# Refining a helical minibinder against Pas23

A tryptophan stands out on the helical face of Pas23, offering its broad indole ring amid a mixture of charged and nonpolar side chains. Across this face lies a 73-residue minibinder built from two helices. All structures and binding outcomes here come from computational prediction, not from measurement.

Target sequence: MPLGTPVDPAFVLGTREHAERLTEGRHAGVQAALQWLAFSHLPEDLQRFSRPFYQTAAELLIEITVDSPELTTALNSLVEAKDWAVRAGIRAKHGRPGPVARPATVVNPPLFEEPGQ

Starting binder sequence: MSEEEEEEILEELDELFDELLELRKEHRESIIELMLSGKPKSNEEWYEVYDEKFPAIIEAMDELNERIEEALQ

Here is the predicted structure of the unmutated complex.
């Protein structure tokens, strides 16, 4: 369907080259955050979990052109959310058990009442 | 890849995620503590807290990404 060939990876959203180009000259924390959000190197089926975070970060960087600790903190919050999303995707794909859970000893009441009918 | 090899890889990834996420938690808590202590005096004060943990986070993230790329395609 797309007939054009991406000529330069630096113009392909989600590549390390695009992240490098978009953050050229920015604070090292900003550069690192967008690099961590890059997703083209991930297995194909995991890339969808990172893509929304990269898109959000790229949009923010286009709009906020002055670096600050607040911006870096916002971007790192996105990276942390992405790390959890990728981890969740790996669990769902490979059937990993959840984090070590404390045994549940409380029997919750049913959401519907057992009918006395 | 055998099911035993896959399980070992997933356990290794889980450990790498734990290490990275713990570093992120510590970094976030330091920033929050600074915010709750009154307010930062300057951007330099904020960057000092951020920079203290930054190299360790980079290293942990790079290691995790490399392992994902190698193991899970």
């Amino acid at each position: 369907m797309p007939l054009g060939t991406p000529v330069d990876p630096a113009f392909v959203l989600g590549t390390r080259e695009h992240a490098e180009r978009l953050t050229e000259g920015r604070h090292a924390g900003v550069q690192a955050a967008l690099q961590w959000l890059a997703f083209s190197h991930l297995p194909e089926d995991l890339q969808r979990f990172s893509r929304p975070f990269y898109q959000t970060a790229a949009e923010l960087l286009i709009e906020i052109t002055v670096d600050s600790p607040e911006l870096t903190t916002a971007l790192n919050s996105l990276v942390e959310a992405k790390d959890w999303a990728v981890r969740a995707g790996i669990r769902a794909k490979h059937g990993r058990p959840g984090p070590v859970a404390r045994p549940a000893t409380v029997v919750n009441p049913p959401l519907f009442e057992e009918p006395g009918q | 890849m055998s099911e035993e090899e896959e399980e070992e890889i997933l356990e290794e990834l889980d450990e790498l995620f734990d290490e990275l996420l713990e570093l992120r938690k510590e970094h976030r808590e330091s920033i929050i503590e600074l915010m709750l202590s009154g307010k930062p005096k300057s951007n330099e004060e904020w960057y000092e807290v951020y920079d203290e943990k930054f190299p360790a986070i980079i290293e942990a993230m790079d290691e995790l990404n490399e392992r994902i790329e190698e193991a899970l395609q």

Each variant is compared with the template, the best design so far. Substituted positions always belong to the binder, and the residues they contact belong to the target.

## Variant 1

Asn43 to Glu with Ile68 to Val gives a poorer predicted binder. On the second helix, Asn43 rests against target Pro69, whereas Glu finds no steady partner. Val68, a carbon shorter than Ile, keeps target Pro43 but no longer reaches Ile90. Either loss could matter.

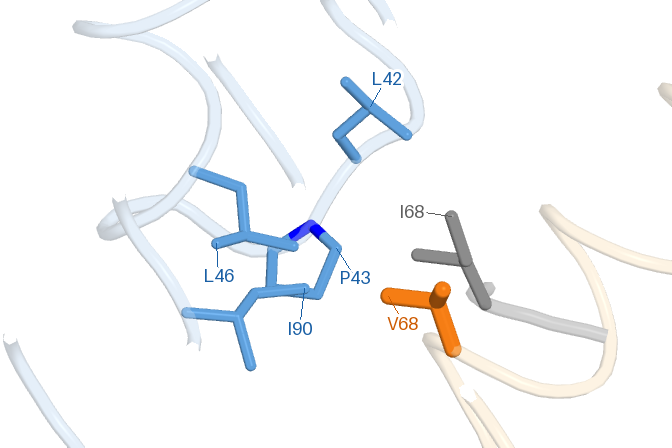
Ile68 to Val near target Pro43, Leu46 and Ile90, with the old side chain gray, the new one orange and target residues blue. In every panel, a dashed line is a polar contact in that particular model; the discussion ignores those that don't recur across predictions.

## Variant 2

Leu21 to Val and Glu69 to Gln leave predicted affinity about the same, so the template stays. Val21, on the first helix, preserves the contact with target Trp84, and Gln69 settles against His41, which Glu only grazes. Small gains and losses elsewhere may cancel.

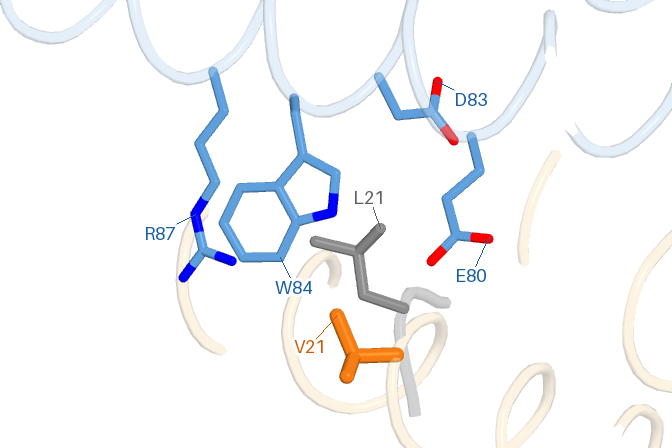
Leu21 to Val, with target Glu80, Asp83, Trp84 and Arg87.

## Variant 3

With Asp18 to Gln and Phe54 to Met, predicted affinity is far lower. In the template, Asp18 forms a salt bridge with target Arg87, while Phe54 covers Ala32 and Trp36. The variant gives up both a charge and a ring, but cannot be placed reliably enough to show its new contacts.

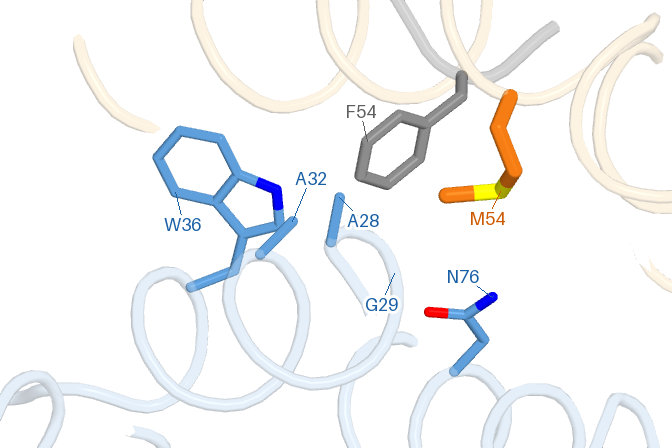
Phe54 to Met, with target Gly29, Ala32, Trp36 and Asn76.

## Variant 4

The variant carrying Tyr47 to Gln and Gln73 to Ile underperforms in silico. Tyr47 lies against target His27, but Gln only brushes His27 and Ala28. At the binder's tail, Ile73 loses an already marginal contact with Pro43. The lost ring packing seems the likelier cause.

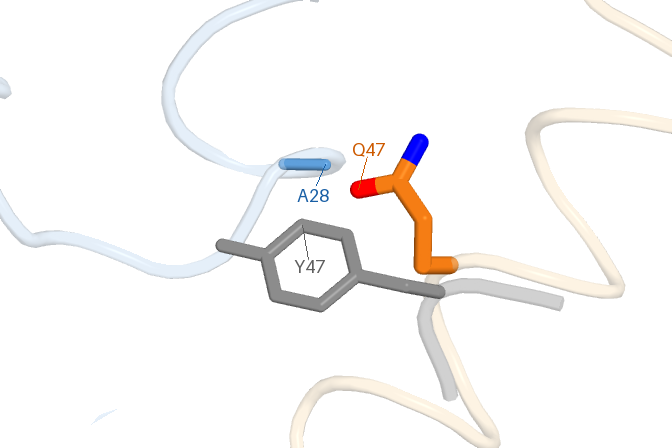
Tyr47 to Gln near target Ala28, with the old binder laid onto the new pose.

## Variant 5

Together, Glu6 to Tyr and Tyr47 to Phe are predicted to diminish binding sharply. The first removes a carboxylate that hydrogen-bonds to target His94; the second takes only a hydroxyl from the ring beside His27. No dependable binding arrangement emerges, leaving the cause unresolved.

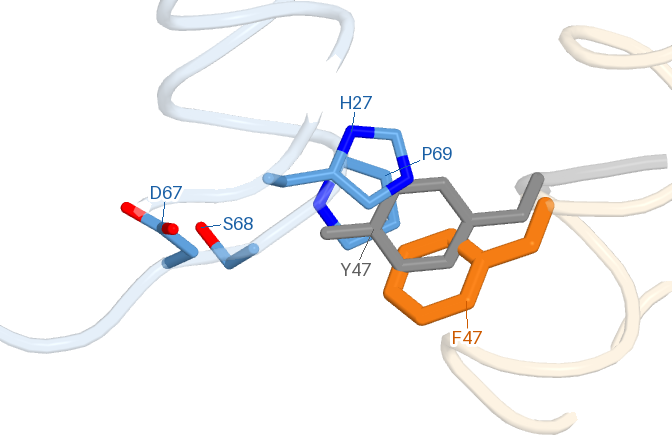
Tyr47 to Phe, laid onto the template's pose near target His27, Asp67, Ser68 and Pro69.

## Variant 6

Predicted affinity is lower after Glu69 to Ala and Gln73 to Glu. Faint contacts with target His41 and Pro43, respectively, disappear. Far along the interface, binder Glu6 also loses its hydrogen bond to target His94, so the cost may not be purely local.

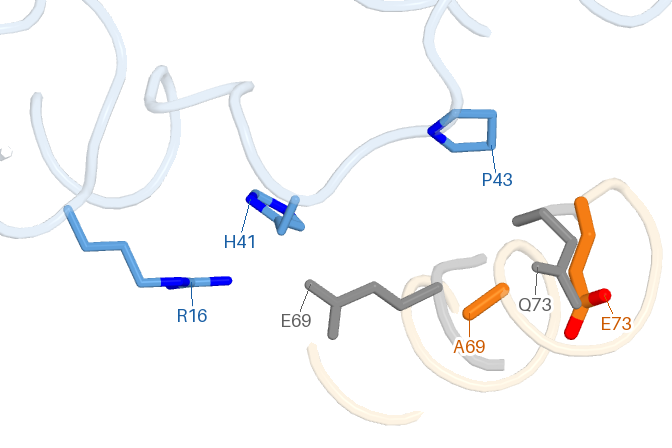
Glu69 to Ala and Gln73 to Glu, with target Arg16, His41 and Pro43.

## Variant 7

Phe17 to His plus Trp46 to Tyr makes a much poorer predicted binder. Phe17 lies across target Val86, Arg87 and Ile90, and Trp46 covers Pro69. Smaller, more polar rings may suit these surfaces less well, though the variant's position is too uncertain to confirm it.

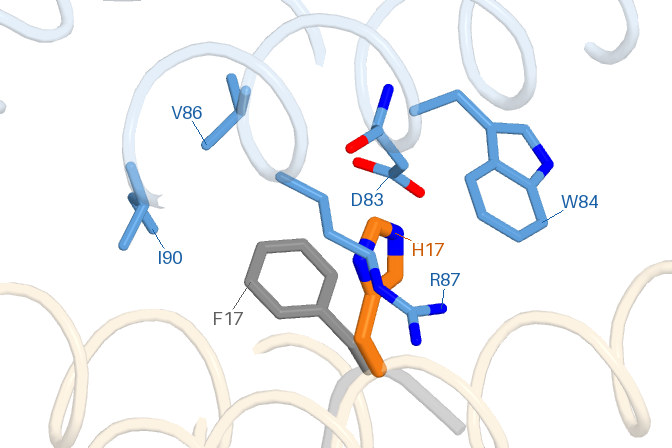
Phe17 to His, with target Asp83, Trp84, Val86, Arg87 and Ile90.

## Variant 8

Leu10 to Tyr and Arg24 to Tyr are predicted to boost binding greatly, and both enter the template. Leu10 contacts target His94 and Arg96; the larger Tyr reaches Ile90 and His94, plausibly covering more nonpolar surface. Tyr24 keeps Val79 and Glu80 while trading arginine's salt bridge with Asp83 for a hydrogen bond. Binder Asn43 and Tyr47 also pick up target Asp67. Credit cannot be divided between the substitutions.

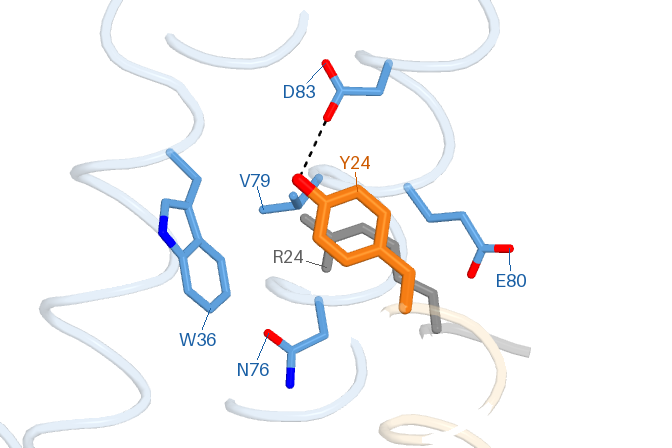
Arg24 to Tyr, with target Trp36, Asn76, Val79, Glu80 and Asp83.

## Variant 9

Combining Leu21 to Tyr with Asn43 to Val yields a poorer predicted binder. Tyr21 extends beyond target Trp84 to Arg87 and Asp83, hydrogen-bonding to the latter's backbone. Val43 keeps Pro69 but cannot make asparagine's bond to the Asp67 backbone, and binder Asp14 loses a backbone hydrogen bond with target Arg87. Wider contact at one position evidently does not ensure a gain.

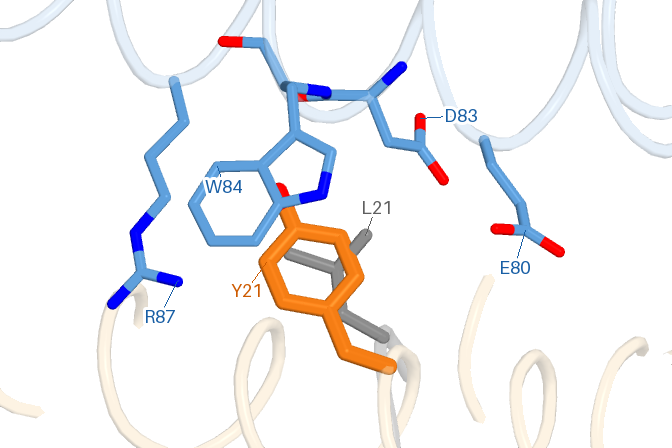
Leu21 to Tyr, with target Glu80, Asp83, Trp84 and Arg87.

## Variant 10

Asp51 to Leu with Leu72 to Met underperforms badly in silico. Asp51 hydrogen-bonds to target His27, which a leucine side chain cannot do. Leu72 fits among Pro43, Leu46 and Ile90, where flexible Met may sit less snugly. Both explanations are tentative, since the modelled complex is unreliable.

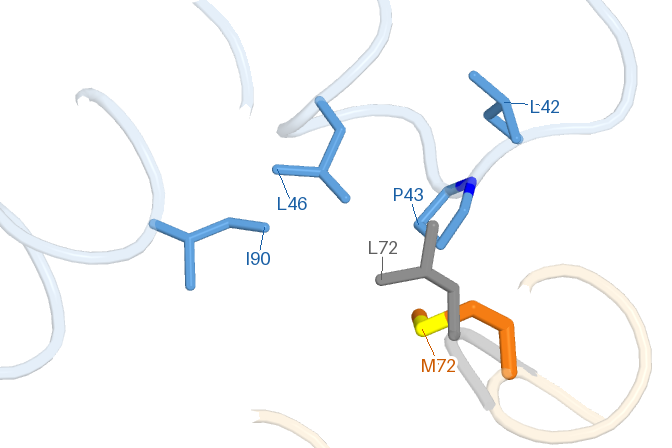
Leu72 to Met, laid onto the template's pose near target Leu42, Pro43, Leu46 and Ile90.

## Variant 11

For Glu7 to Lys and Asp18 to Val, predicted affinity is much lower. Position 7 has no steady partner before or after, but Val18 abandons the salt bridge to target Arg87. Binder Asp14 and Phe17 lose contacts too. As in variant 3, a large drop accompanies removal of Asp18, suggesting that its charge matters.

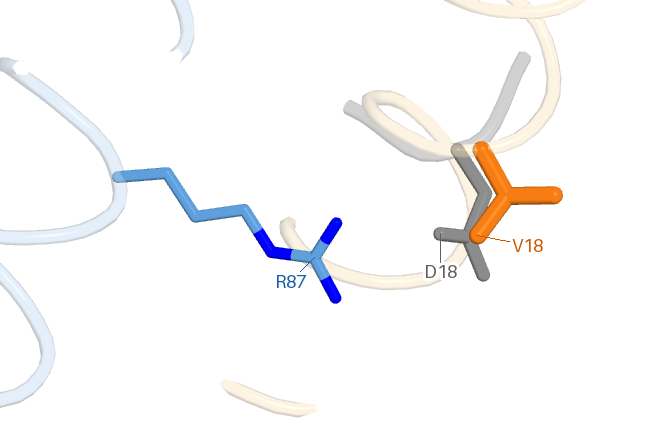
Asp18 to Val beside target Arg87.

## Variant 12

Asn43 to Asp and Tyr47 to Phe produce a better predicted binder, which becomes the template. Asp43 retains only target Pro69. Phe47 keeps its ring against His27, Asp67 and Ser68 while shedding hydrogen bonds to Ser68 and Thr72. Binder Leu21 gains target Asp83, but the contacts do not really explain the improvement. Tolerance of Phe47 here casts suspicion on Tyr6 in variant 5.

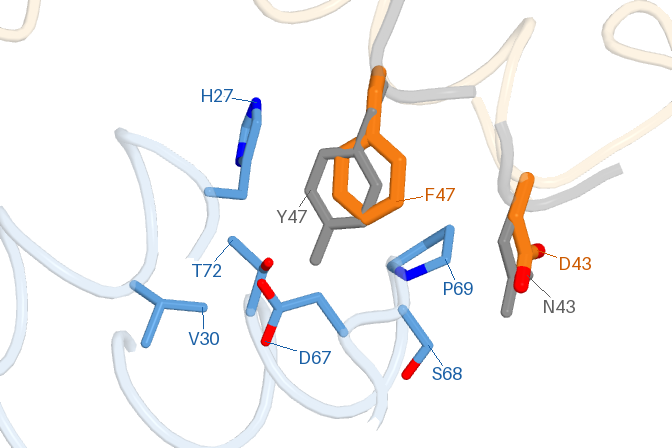
Tyr47 to Phe and Asn43 to Asp, with target His27, Asp67, Ser68, Pro69 and Thr72.

## Variant 13

Glu11 to Asp with Asn65 to Gln is predicted to diminish binding. Locally both look attractive: Asp11 gains a salt bridge to target Arg96, and the longer Gln65 reaches Trp36 and hydrogen-bonds to Asp83. However, binder Leu21, Ile32 and Met35 each lose a packing contact, perhaps outweighing those polar gains.

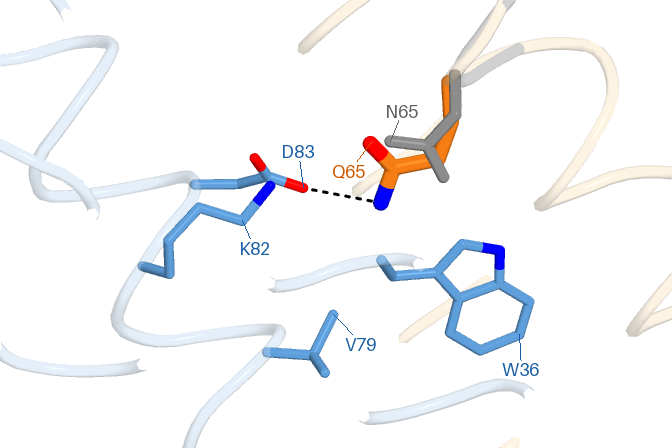
Asn65 to Gln, with target Trp36, Val79, Lys82 and Asp83.

## Variant 14

Reverting Tyr10 to Leu and Phe47 to Tyr gives lower predicted affinity. Leu10 gives up target Ile90 and the hydrogen bond to His94. Tyr47 regains its bond to the Ser68 backbone, which is not enough to compensate. The template keeps Tyr10 and Phe47.

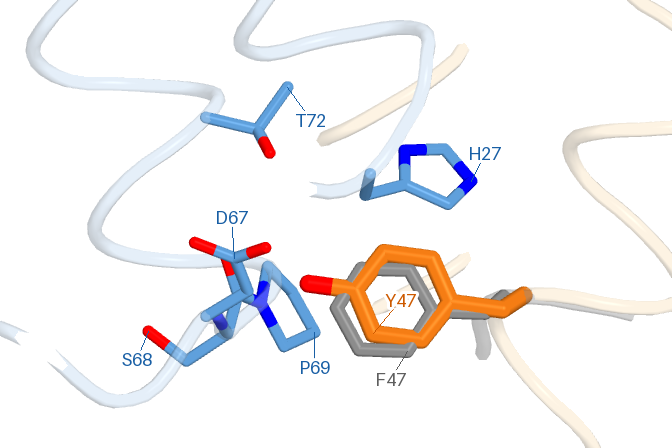
Phe47 to Tyr, with target His27, Asp67, Ser68, Pro69 and Thr72.

## Variant 15

A far poorer predicted binder results from Asp14 to Thr and Ile58 to Gln. Asp14 holds target Arg87 through a salt bridge and a backbone hydrogen bond; neutral Thr scarcely reaches it. Gln58 stays on Trp36 and adds a hydrogen bond, while binder Tyr10 slips off target His94 and Arg96. Again, less acid around Arg87 coincides with a large loss.

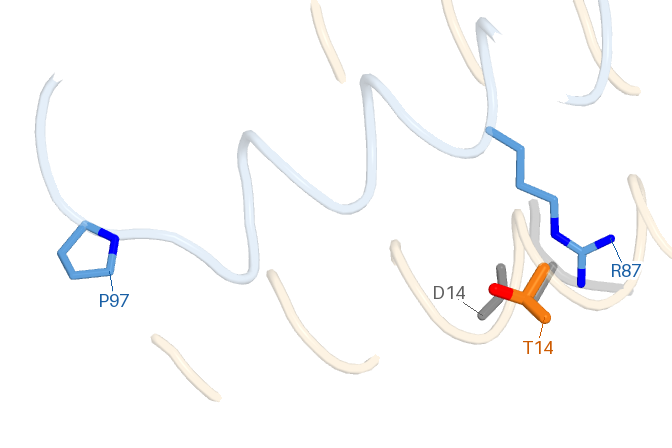
Asp14 to Thr, with target Arg87 and Pro97.

## Variant 16

Glu6 to Gln and Phe17 to Lys are predicted to diminish binding severely. Glu6 now only skims target His94, whereas Phe17 spans Asp83, Arg87 and Ile90. Exchanging that ring for a positive charge beside Arg87 is the more plausible culprit, although no trustworthy pose is available to check.

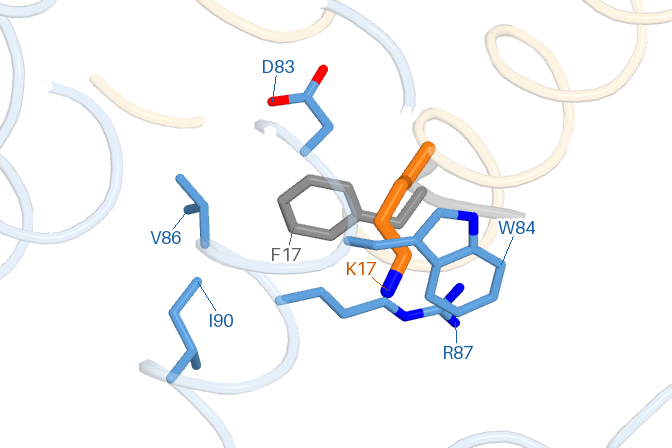
Phe17 to Lys, laid onto the template's pose near target Asp83, Val86, Arg87 and Ile90.

## Variant 17

The pairing of Glu7 to His and Tyr50 to Ile underperforms by a wide margin in silico. His7 loses a slight contact with target Arg96. Tyr50 lies on His27 and Gly29, whereas Ile meets Pro69 and Thr72 instead. A flat ring probably suits the surface beside glycine better than a branched chain.

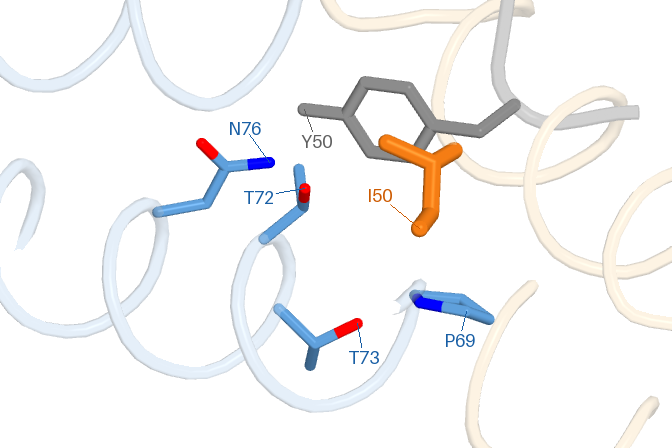
Tyr50 to Ile near target Pro69, Thr72, Thr73 and Asn76, with the old binder laid onto the new pose.

## Variant 18

With Tyr24 to Arg and Glu69 to Ile, predicted affinity is higher, and both are carried forward. Arg24 keeps target Trp36, Val79 and Glu80 and restores the Asp83 salt bridge, despite the like charge of nearby Lys82. Ile69 rests on His41 without glutamate's polar bonds, while binder Glu66 takes over the salt bridge to target Arg16. Tyr24 thus looks dispensable, hinting that Tyr10 drives the gain in variant 8.

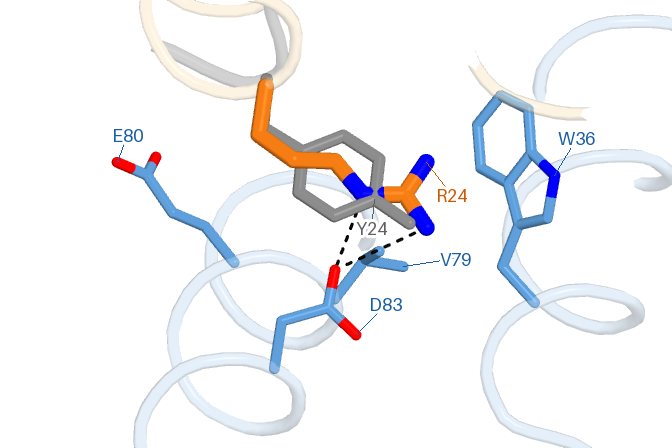
Tyr24 to Arg, with target Trp36, Val79, Glu80 and Asp83.

## Variant 19

Tyr10 to Ile and Phe47 to Arg leave predicted affinity essentially unchanged, and the template stands. Ile10 retains only target His94. Arg47 keeps His27 and hydrogen-bonds to the Gly25 backbone. Binder Ile31 and Pro40 gain packing against target Pro69, possibly offsetting the losses. Neither ring appears indispensable in this combination.

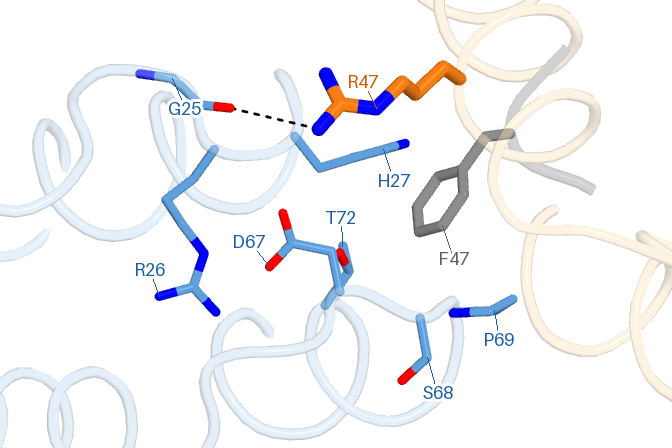
Phe47 to Arg, with target Gly25, His27, Asp67, Ser68 and Pro69.

## What Pas23 wants from a binder

The best design is variant 18, a far better predicted binder than the start, with a confidently modelled interface. It differs by Leu10 to Tyr, Asn43 to Asp, Tyr47 to Phe and Glu69 to Ile.

Final binder sequence: MSEEEEEEIYEELDELFDELLELRKEHRESIIELMLSGKPKSDEEWFEVYDEKFPAIIEAMDELNERIIEALQ

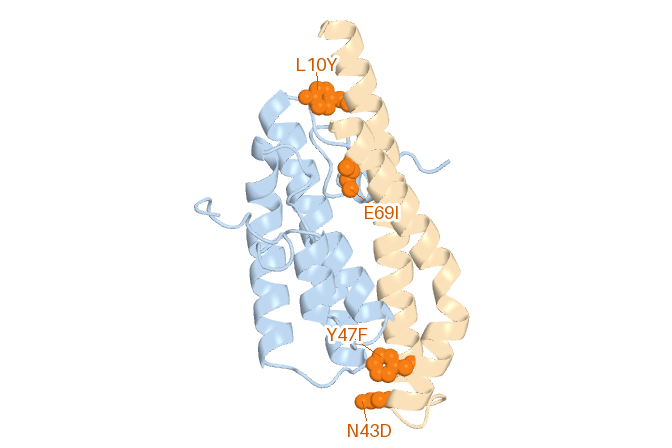
The final complex, with the target pale blue, the binder pale orange and side chains that differ from the start as orange spheres.

Because substitutions come in pairs, preferences at single positions remain inferences. On the binder's first helix, the predictions favor acidic Asp14 and Asp18 facing target Arg87, with hydrophobic Phe17 alongside. Binder Tyr10 suits target Ile90 and His94, a modest aliphatic side chain at 21 suffices for Trp84, and Arg24 supplies both packing and a countercharge for Asp83.

On the second helix, they favor keeping binder Trp46 on target Pro69, and Phe47, Tyr50 and hydrogen-bonding Asp51 around target His27. Binder Ile58 and Met61 provide nonpolar cover for target Trp36, Ile69 meets His41, and Leu72 fills the patch at Pro43, Leu46 and Ile90.

The predictions argue against neutralizing the acids beside target Arg87, making binder position 17 polar or replacing binder Tyr50 with a branched aliphatic residue. They also give little reason to add hydrogen bonds or salt bridges at the expense of existing packing.